Q: An asparagine sits on an exposed strand of the target, a response regulatory domain-containing protein from Spirochaetota, and an antibody Fv is modelled against it. The heavy chain is HC and the light chain LC, each numbered sequentially.

Target: MTKSYLYRKILIIEDDEIFLKPLVKFLTTNQFQVNIANNALTGIDLQDNIKFDIIITDLRMEGMSGAEAITKISAKYPDSKIIVVSGFVKEDEEFKQIKNNTQVCAVYEKPVDFNELLDKIKESL

Starting Fv: VH: EVQLVESGGGLVQPGGSLRLSCAASGFTYGFPDMHWVRQAPGKGLEWVAYINPGDGRTYYADSVKGRFTISADTSKNTAYLQMNSLRAEDTAVYYCARLTTFIPPNPEDLHYWGQGTLVTVSS VL: DIQMTQSPSSLSASVGDRVTITCRASQSISYNLAWYQQKPGKAPKLLIYSIDFLASGVPSRFSGSRSGTDFTLTISSLQPEDFATYYCQQNLKRPYTFGQGTKVEIK

Backbone model:
Amino acid sequence: MTKSYLYRKILIIEDDEIFLKPLVKFLTTNQFQVNIANNALTGIDLQDNIKFDIIITDLRMEGMSGAEAITKISAKYPDSKIIVVSGFVKEDEEFKQIKNNTQVCAVYEKPVDFNELLDKIKESL
Amino acid sequence: EVQLVESGGGLVQPGGSLRLSCAASGFTYGFPDMHWVRQAPGKGLEWVAYINPGDGRTYYADSVKGRFTISADTSKNTAYLQMNSLRAEDTAVYYCARLTTFIPPNPEDLHYWGQGTLVTVSS
Amino acid sequence: DIQMTQSPSSLSASVGDRVTITCRASQSISYNLAWYQQKPGKAPKLLIYSIDFLASGVPSRFSGSRSGTDFTLTISSLQPEDFATYYCQQNLKRPYTFGQGTKVEIK
């Protein structure tokens, strides 16, 4: 990949450090700027001060569900692009909310191939 | 090499005004968002103001709101802090800085501080 | 505003000592915590960002950790060049507040 995405802004909302830390390293190696939050409320607080190009979020987190966070994020910044990465995906009310949100560009189950995730990020920019 | 150079400090009477400059050079990706942080003699660090030169958004600490104005001239890669209605408690070394809120691709792009410029507000 | 309460305000230590400095946030700040070192007459220098990422050129004897809203800077074996004042800072919400500082002095 020769195209530069230097300093494109990504927010990761994730409470599992085993998944989070390698993802941060992968994205920064690929020339993105990364902010991280371990819960939805602080992720939303960051968004109040910074417009992110891509938001990568889990469905399940302490404090506020990922689905509720996606709803609040999409209402505040209609042109934000959201990628969901979750340990499981099942038919429930949370999944139905996510499926209907036009700002959600992809939904992945963990484990996810980071190169596949990167391709989706570049596609969405 | 990234450099931030403050200037414009000096002695001023209470109620007076002073304008600080922060000249930035060596940035790869344009003029970055900039912060002013001050430190009163023998005291700790206090965040003062912020500007995003790209969209012009500004934020101020309550202690200076209404009295200080931050601005930027992107053609000169320079940020300014206009300080009006100065008070004795504004006496401090004023630093301009890039303060990271991100984990950047290159650790060398994290943050930079200038050398500081002293402002003394005294009768 | 998010308050950052730093302790102790000063400490005396010998070369080789393990030093621990604590900073408590008045609310959750997630990963938005940095540590700075400042020597007299100099600008602050970033040591650690996002709780536990070492800035470029910072020795591995420095480390950071979190327990809830309590954050810790640890120097595993104090060196002569580590005598300085240390500040924590939150950068989640403006104003980006600093702790009041911890002065580390030679015993």

How do they meet?

A: All structures and binding outcomes here are computational predictions, not experimental measurements. CDR-H3 lies along the strand carrying target Asn35, while the LC loops reach the neighboring helices and loops. Each variant is compared with the template, the best design so far.

Q: What happens with LC S28N and S30T?

A: The pair scores far below the template. In CDR-L1, Ser28 only grazes target Asn39 and Thr42, but Ser30 hydrogen-bonds to the backbone and side chain of target Asn38. The variant has no reliable pose. Threonine's extra methyl might crowd that spot, though neither replacement is isolated.

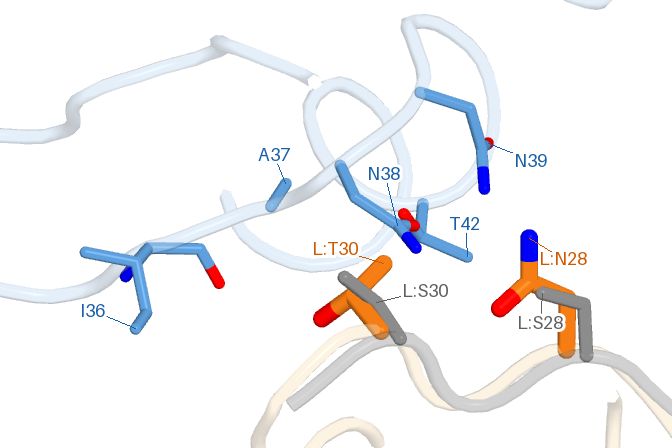
LC S30T and S28N, laid onto the template's pose near target Asn38, Asn39 and Thr42, with old side chains gray, new ones orange and target residues blue. Each close-up shows one of several predicted models, with close polar atoms joined by dashes; the text follows the consensus of the predictions, so the two can differ.

Q: And LC N91D?

A: It is predicted to weaken binding. Asn91, in CDR-L3, has no steady target contact, so the contacts do not explain why aspartate leaves the pose uncertain.

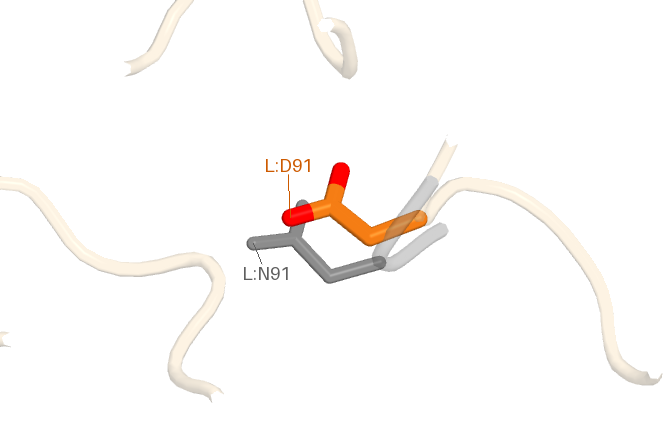
LC N91D, with no target residue near enough to draw.

Q: What about LC S30P with D52E?

A: That is a large predicted loss, without a dependable pose. Proline lacks the hydroxyl that Ser30 offers target Asn38. Glutamate keeps the charge of CDR-L2 Asp52, but its length may misalign the salt bridge to target Lys21. Either could be responsible.

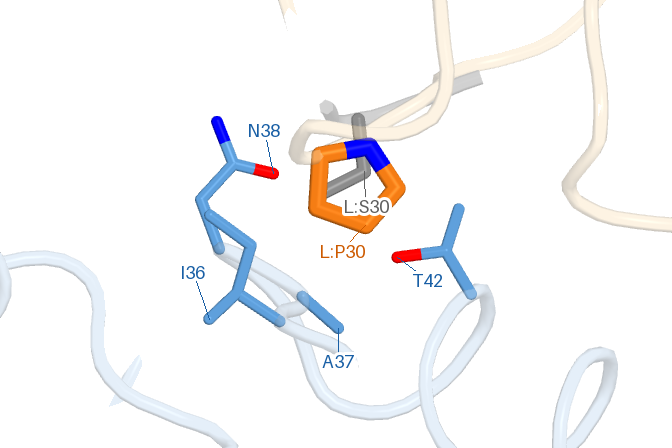
LC S30P, laid onto the template's pose beside target Ile36, Ala37, Asn38 and Thr42.

Q: How does HC Y29F fare?

A: It scores level with the template, which stays. Both rings rest against target Leu6 and Tyr7, so this CDR-H1 hydroxyl appears dispensable. HC Thr101 also gains a hydrogen bond to target Asn35, without evident benefit.

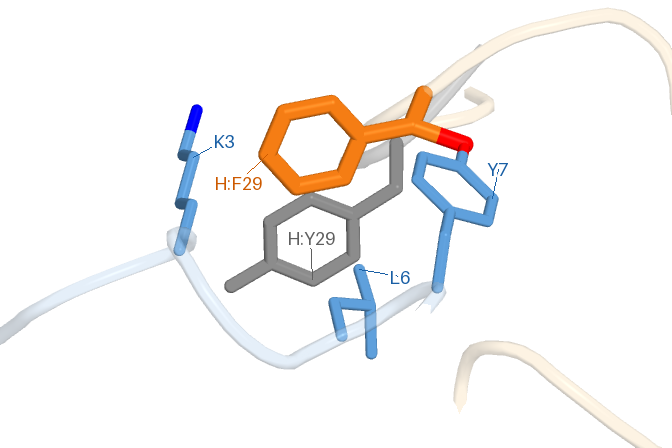
HC Y29F beside target Lys3, Leu6 and Tyr7.

Q: And HC F102W?

A: The calculation disfavors it. Phe102, in CDR-H3, lies against target Lys9, Gln33, Val34, Asn35, Ile50 and Phe52. Tryptophan gives no trustworthy pose, perhaps because its double ring is too bulky there.

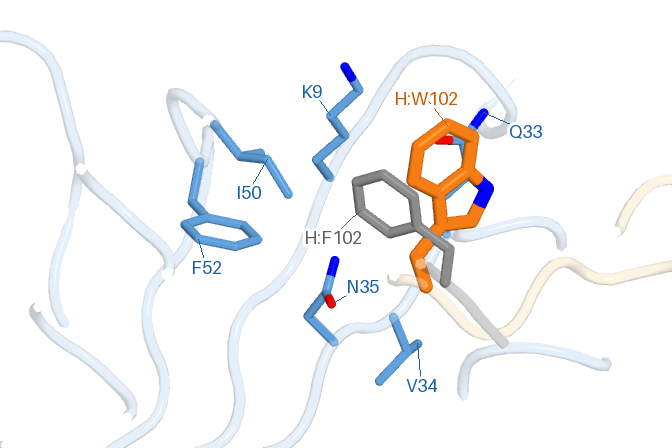
HC F102W among target Lys9, Gln33, Val34, Asn35, Ile50 and Phe52.

Q: What do HC T101A and LC K93T do?

A: Predicted binding is essentially unchanged, and neither is kept. Alanine preserves the backbone hydrogen bond from HC position 101 to target Asn35. LC Thr93 gives up the lysine's salt bridge to target Asp45, and LC Leu92 loses its contact with Asp45 and its hydrogen bond to target Asn49. Those interactions seem expendable in this combination.

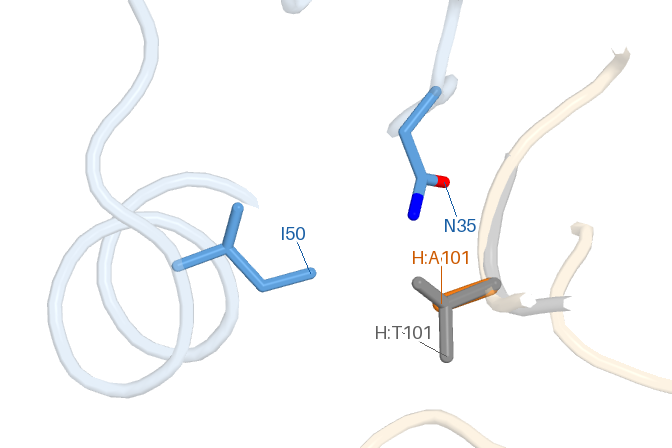
HC T101A near target Asn35 and Ile50.

Q: What of HC Y29V with I103Y?

A: They are strongly disfavored by the calculation, and the pose becomes unreliable. Ile103 of CDR-H3 nestles against target Val24, Thr28 and Ile36 while pairing backbones with Val34. Tyrosine may be too big for that nook, though valine also removes the ring facing target Leu6 and Tyr7.

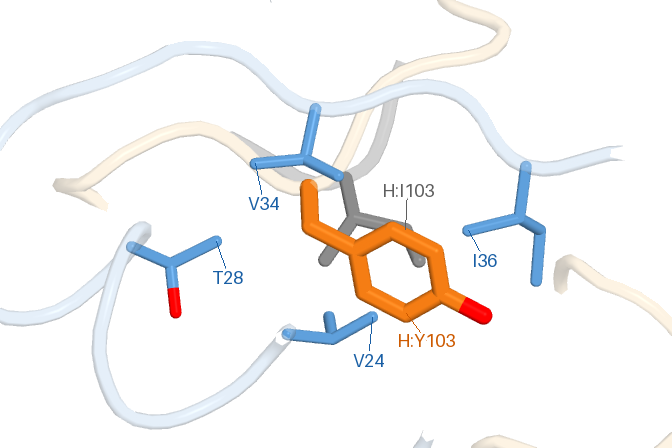
HC I103Y among target Val24, Thr28, Val34 and Ile36.

Q: And LC D52Q with L92N?

A: This variant falls far below the template in score, with no convincing pose. Glutamine cannot form Asp52's salt bridge to target Lys21. Asparagine puts a polar amide where Leu92 covers Thr42, Asp45 and Leu46 on a target helix. Both plausibly contribute.

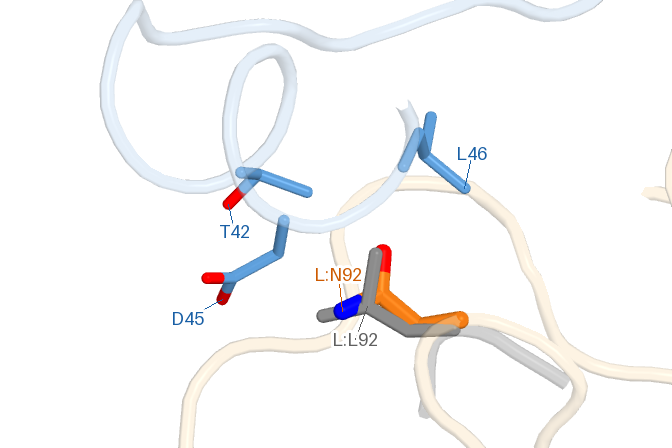
LC L92N facing target Thr42, Asp45 and Leu46.

Q: How about HC Y29T with LC S28G?

A: The calculation calls it a draw, so the template stands. HC Thr29 still touches target Tyr7 but no longer Leu6. LC Gly28 sheds serine's faint contacts, and LC Leu92 slips off target Asp45. HC position 29 apparently needs no ring.

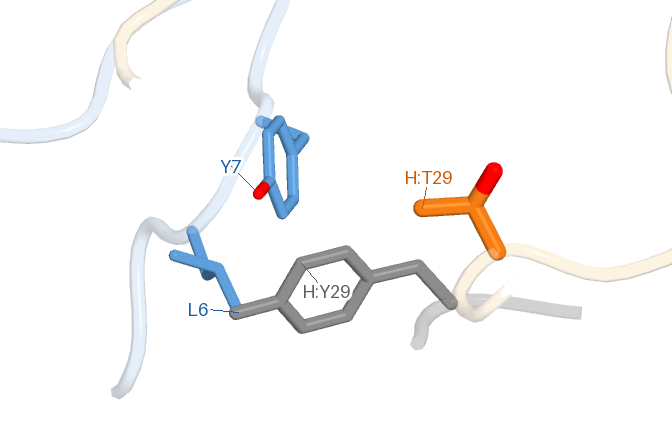
HC Y29T beside target Leu6 and Tyr7.

Q: And HC Y29W with I103T?

A: A large predicted loss results, with no settled pose. Threonine is branched like isoleucine, but smaller and more polar, a likely mismatch for target Val24 and Ile36. Since position 29 tolerates phenylalanine and threonine, suspicion falls on 103, although tryptophan's bulk is not ruled out.

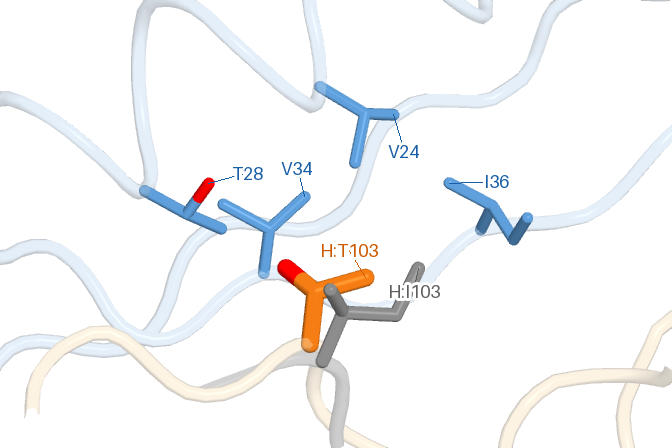
HC I103T among target Val24, Thr28, Val34 and Ile36.

Q: What comes of HC T101S with F102L?

A: They score far above the template, and this variant replaces it. Ser101 hydrogen-bonds to target Asn35, which Thr101 bound through its backbone. Leu102 keeps target Lys9, Gln33 and Ile50 but covers less than phenylalanine, and HC Ile103 leaves target Thr28. Smaller side chains may seat the loop better on the strand, but the credit cannot be divided.

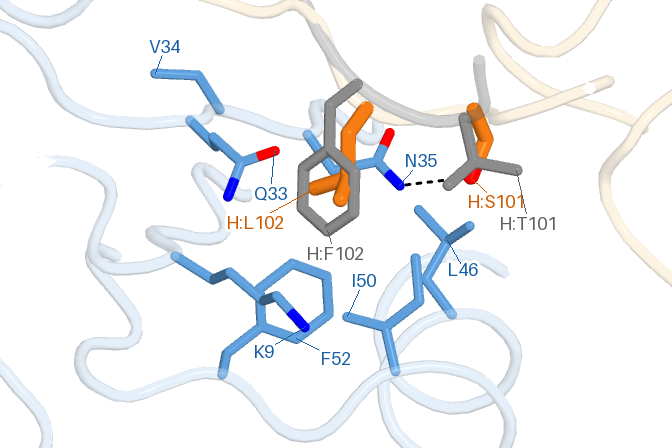
HC F102L and T101S near target Lys9, Gln33, Asn35 and Ile50.

Q: What about HC S101L with P105R?

A: They are predicted to weaken binding greatly, leaving the pose in doubt. Leucine has no hydroxyl for target Asn35. Arginine replaces a compact proline that lies against target Tyr7, Gln31 and Phe32 and probably stiffens CDR-H3. Either could unseat the loop.

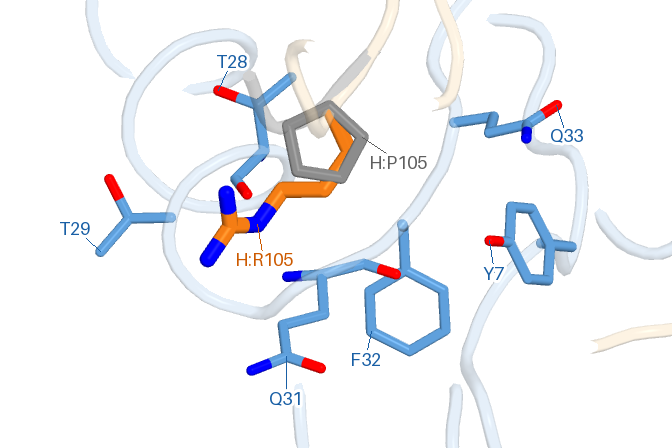
HC P105R near target Tyr7, Gln31, Phe32 and Gln33.

Q: And LC S28D?

A: The calculation favors it, and it joins the template. Where serine merely brushes target Asn39 and Thr42, aspartate hydrogen-bonds to Asn39. A carboxylate is a good acceptor for an amide, which plausibly explains the gain.

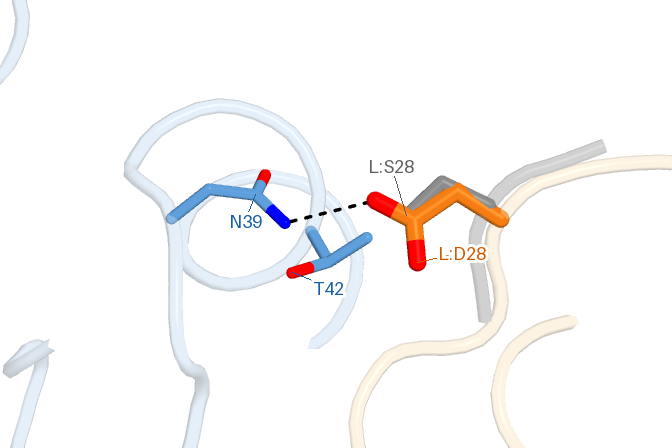
LC S28D beside target Asn39 and Thr42.

Q: What does LC N91D do on this template?

A: It makes no real predicted difference and is left out. Asp91 skims target Leu46 and Asn49, while LC Tyr31 trades its hydrogen bond with target Glu17 for one to the backbone of Glu14. The earlier loss with this replacement suggests that its effect depends on the surrounding design.

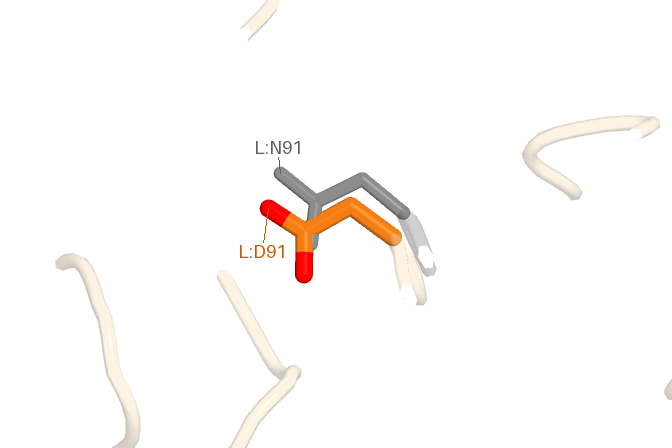
LC N91D, with no target residue within drawing range.

Q: And HC Y29L with LC L92F?

A: Together they bring a predicted gain and are carried forward. HC Leu29 keeps target Leu6 and Tyr7 and adds Gln33. LC Phe92 covers target Thr42, Asp45 and Leu46 as leucine does, but without the backbone hydrogen bond to Asn49, which HC Arg57 now leans on. LC Asp28 loses its bond to target Asn39, and LC Tyr31 switches from target Glu17 to Glu14. Better nonpolar packing may be the cause, from either replacement or both.

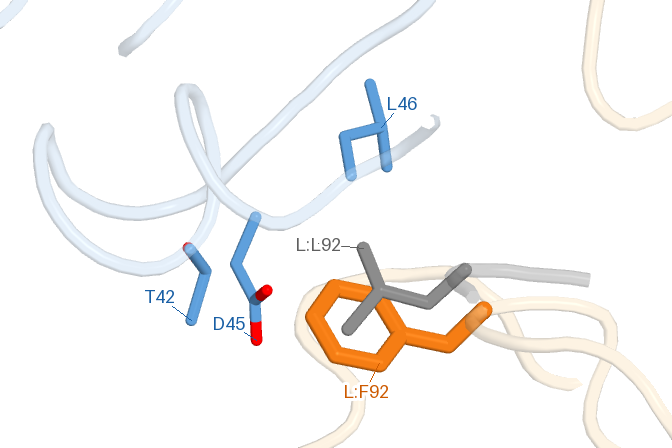
LC L92F against target Thr42, Asp45 and Leu46.

Q: How do HC S101V and LC F53I fare?

A: The calculation heavily disfavors them. HC Val101 only grazes target Asn35 and Ile50, with no hydrogen bond. LC Ile53 loses the ring's hold on target Lys21 and Val24, and LC Ser30 loses target Thr42 and its side-chain bond to Asn38. Both chains seem to loosen, so neither replacement takes sole blame.

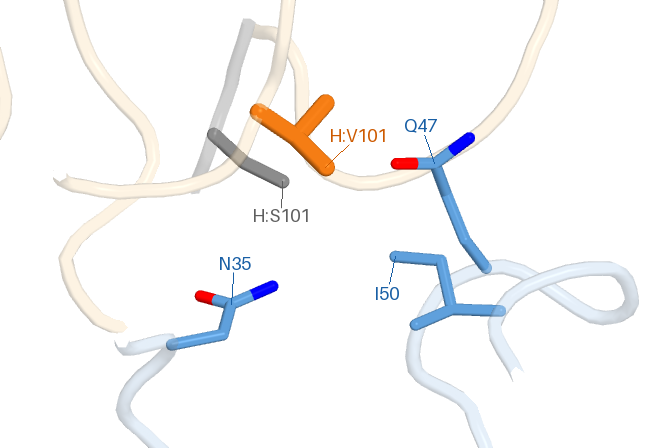
HC S101V near target Asn35, Gln47 and Ile50.

Q: Which design is best overall?

A: The one carrying HC Y29L, T101S and F102L with LC S28D and L92F. It scores far above the start, with a confidently modelled interface.

Its sequence: VH: EVQLVESGGGLVQPGGSLRLSCAASGFTLGFPDMHWVRQAPGKGLEWVAYINPGDGRTYYADSVKGRFTISADTSKNTAYLQMNSLRAEDTAVYYCARLTSLIPPNPEDLHYWGQGTLVTVSS VL: DIQMTQSPSSLSASVGDRVTITCRASQDISYNLAWYQQKPGKAPKLLIYSIDFLASGVPSRFSGSRSGTDFTLTISSLQPEDFATYYCQQNFKRPYTFGQGTKVEIK

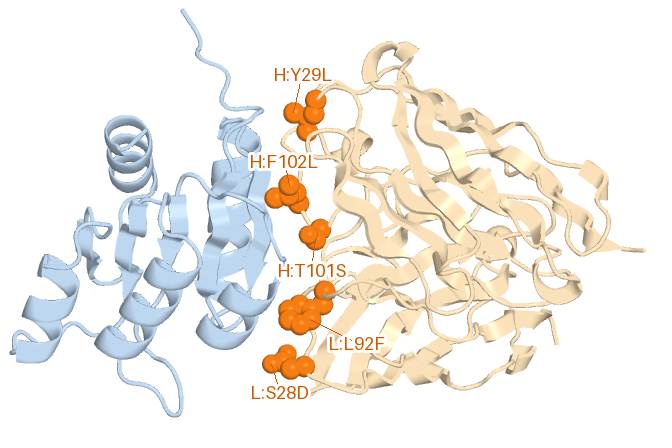
The final complex, with the target pale blue, the binder pale orange and the side chains that differ from the start as orange spheres.

Q: What does this target want from a binder?

A: The predictions favor a compact CDR-H3 along the target strand: HC Ser101 bonding to Asn35, Leu102 over Lys9 and Gln33, Ile103 pairing backbones with Val34, and Pro105 against Gln31 and Phe32. HC position 29 is more forgiving, with leucine on target Leu6 and Tyr7 in the best design.

On the LC, they favor Ser30 at target Asn38, Tyr31 over target Leu20 and Ile36, Asp52 and Phe53 at target Lys21, and a large nonpolar residue at 92 over target Thr42 and Leu46. Aspartate at LC 28 is favored too, although its hydrogen bond does not persist.

They argue against tryptophan at HC 102. More tentatively, because these replacements come in pairs, they disfavor leucine or valine at HC 101, a polar residue at LC 92, and changes to HC Ile103 and Pro105 or LC Ser30, Asp52 and Phe53.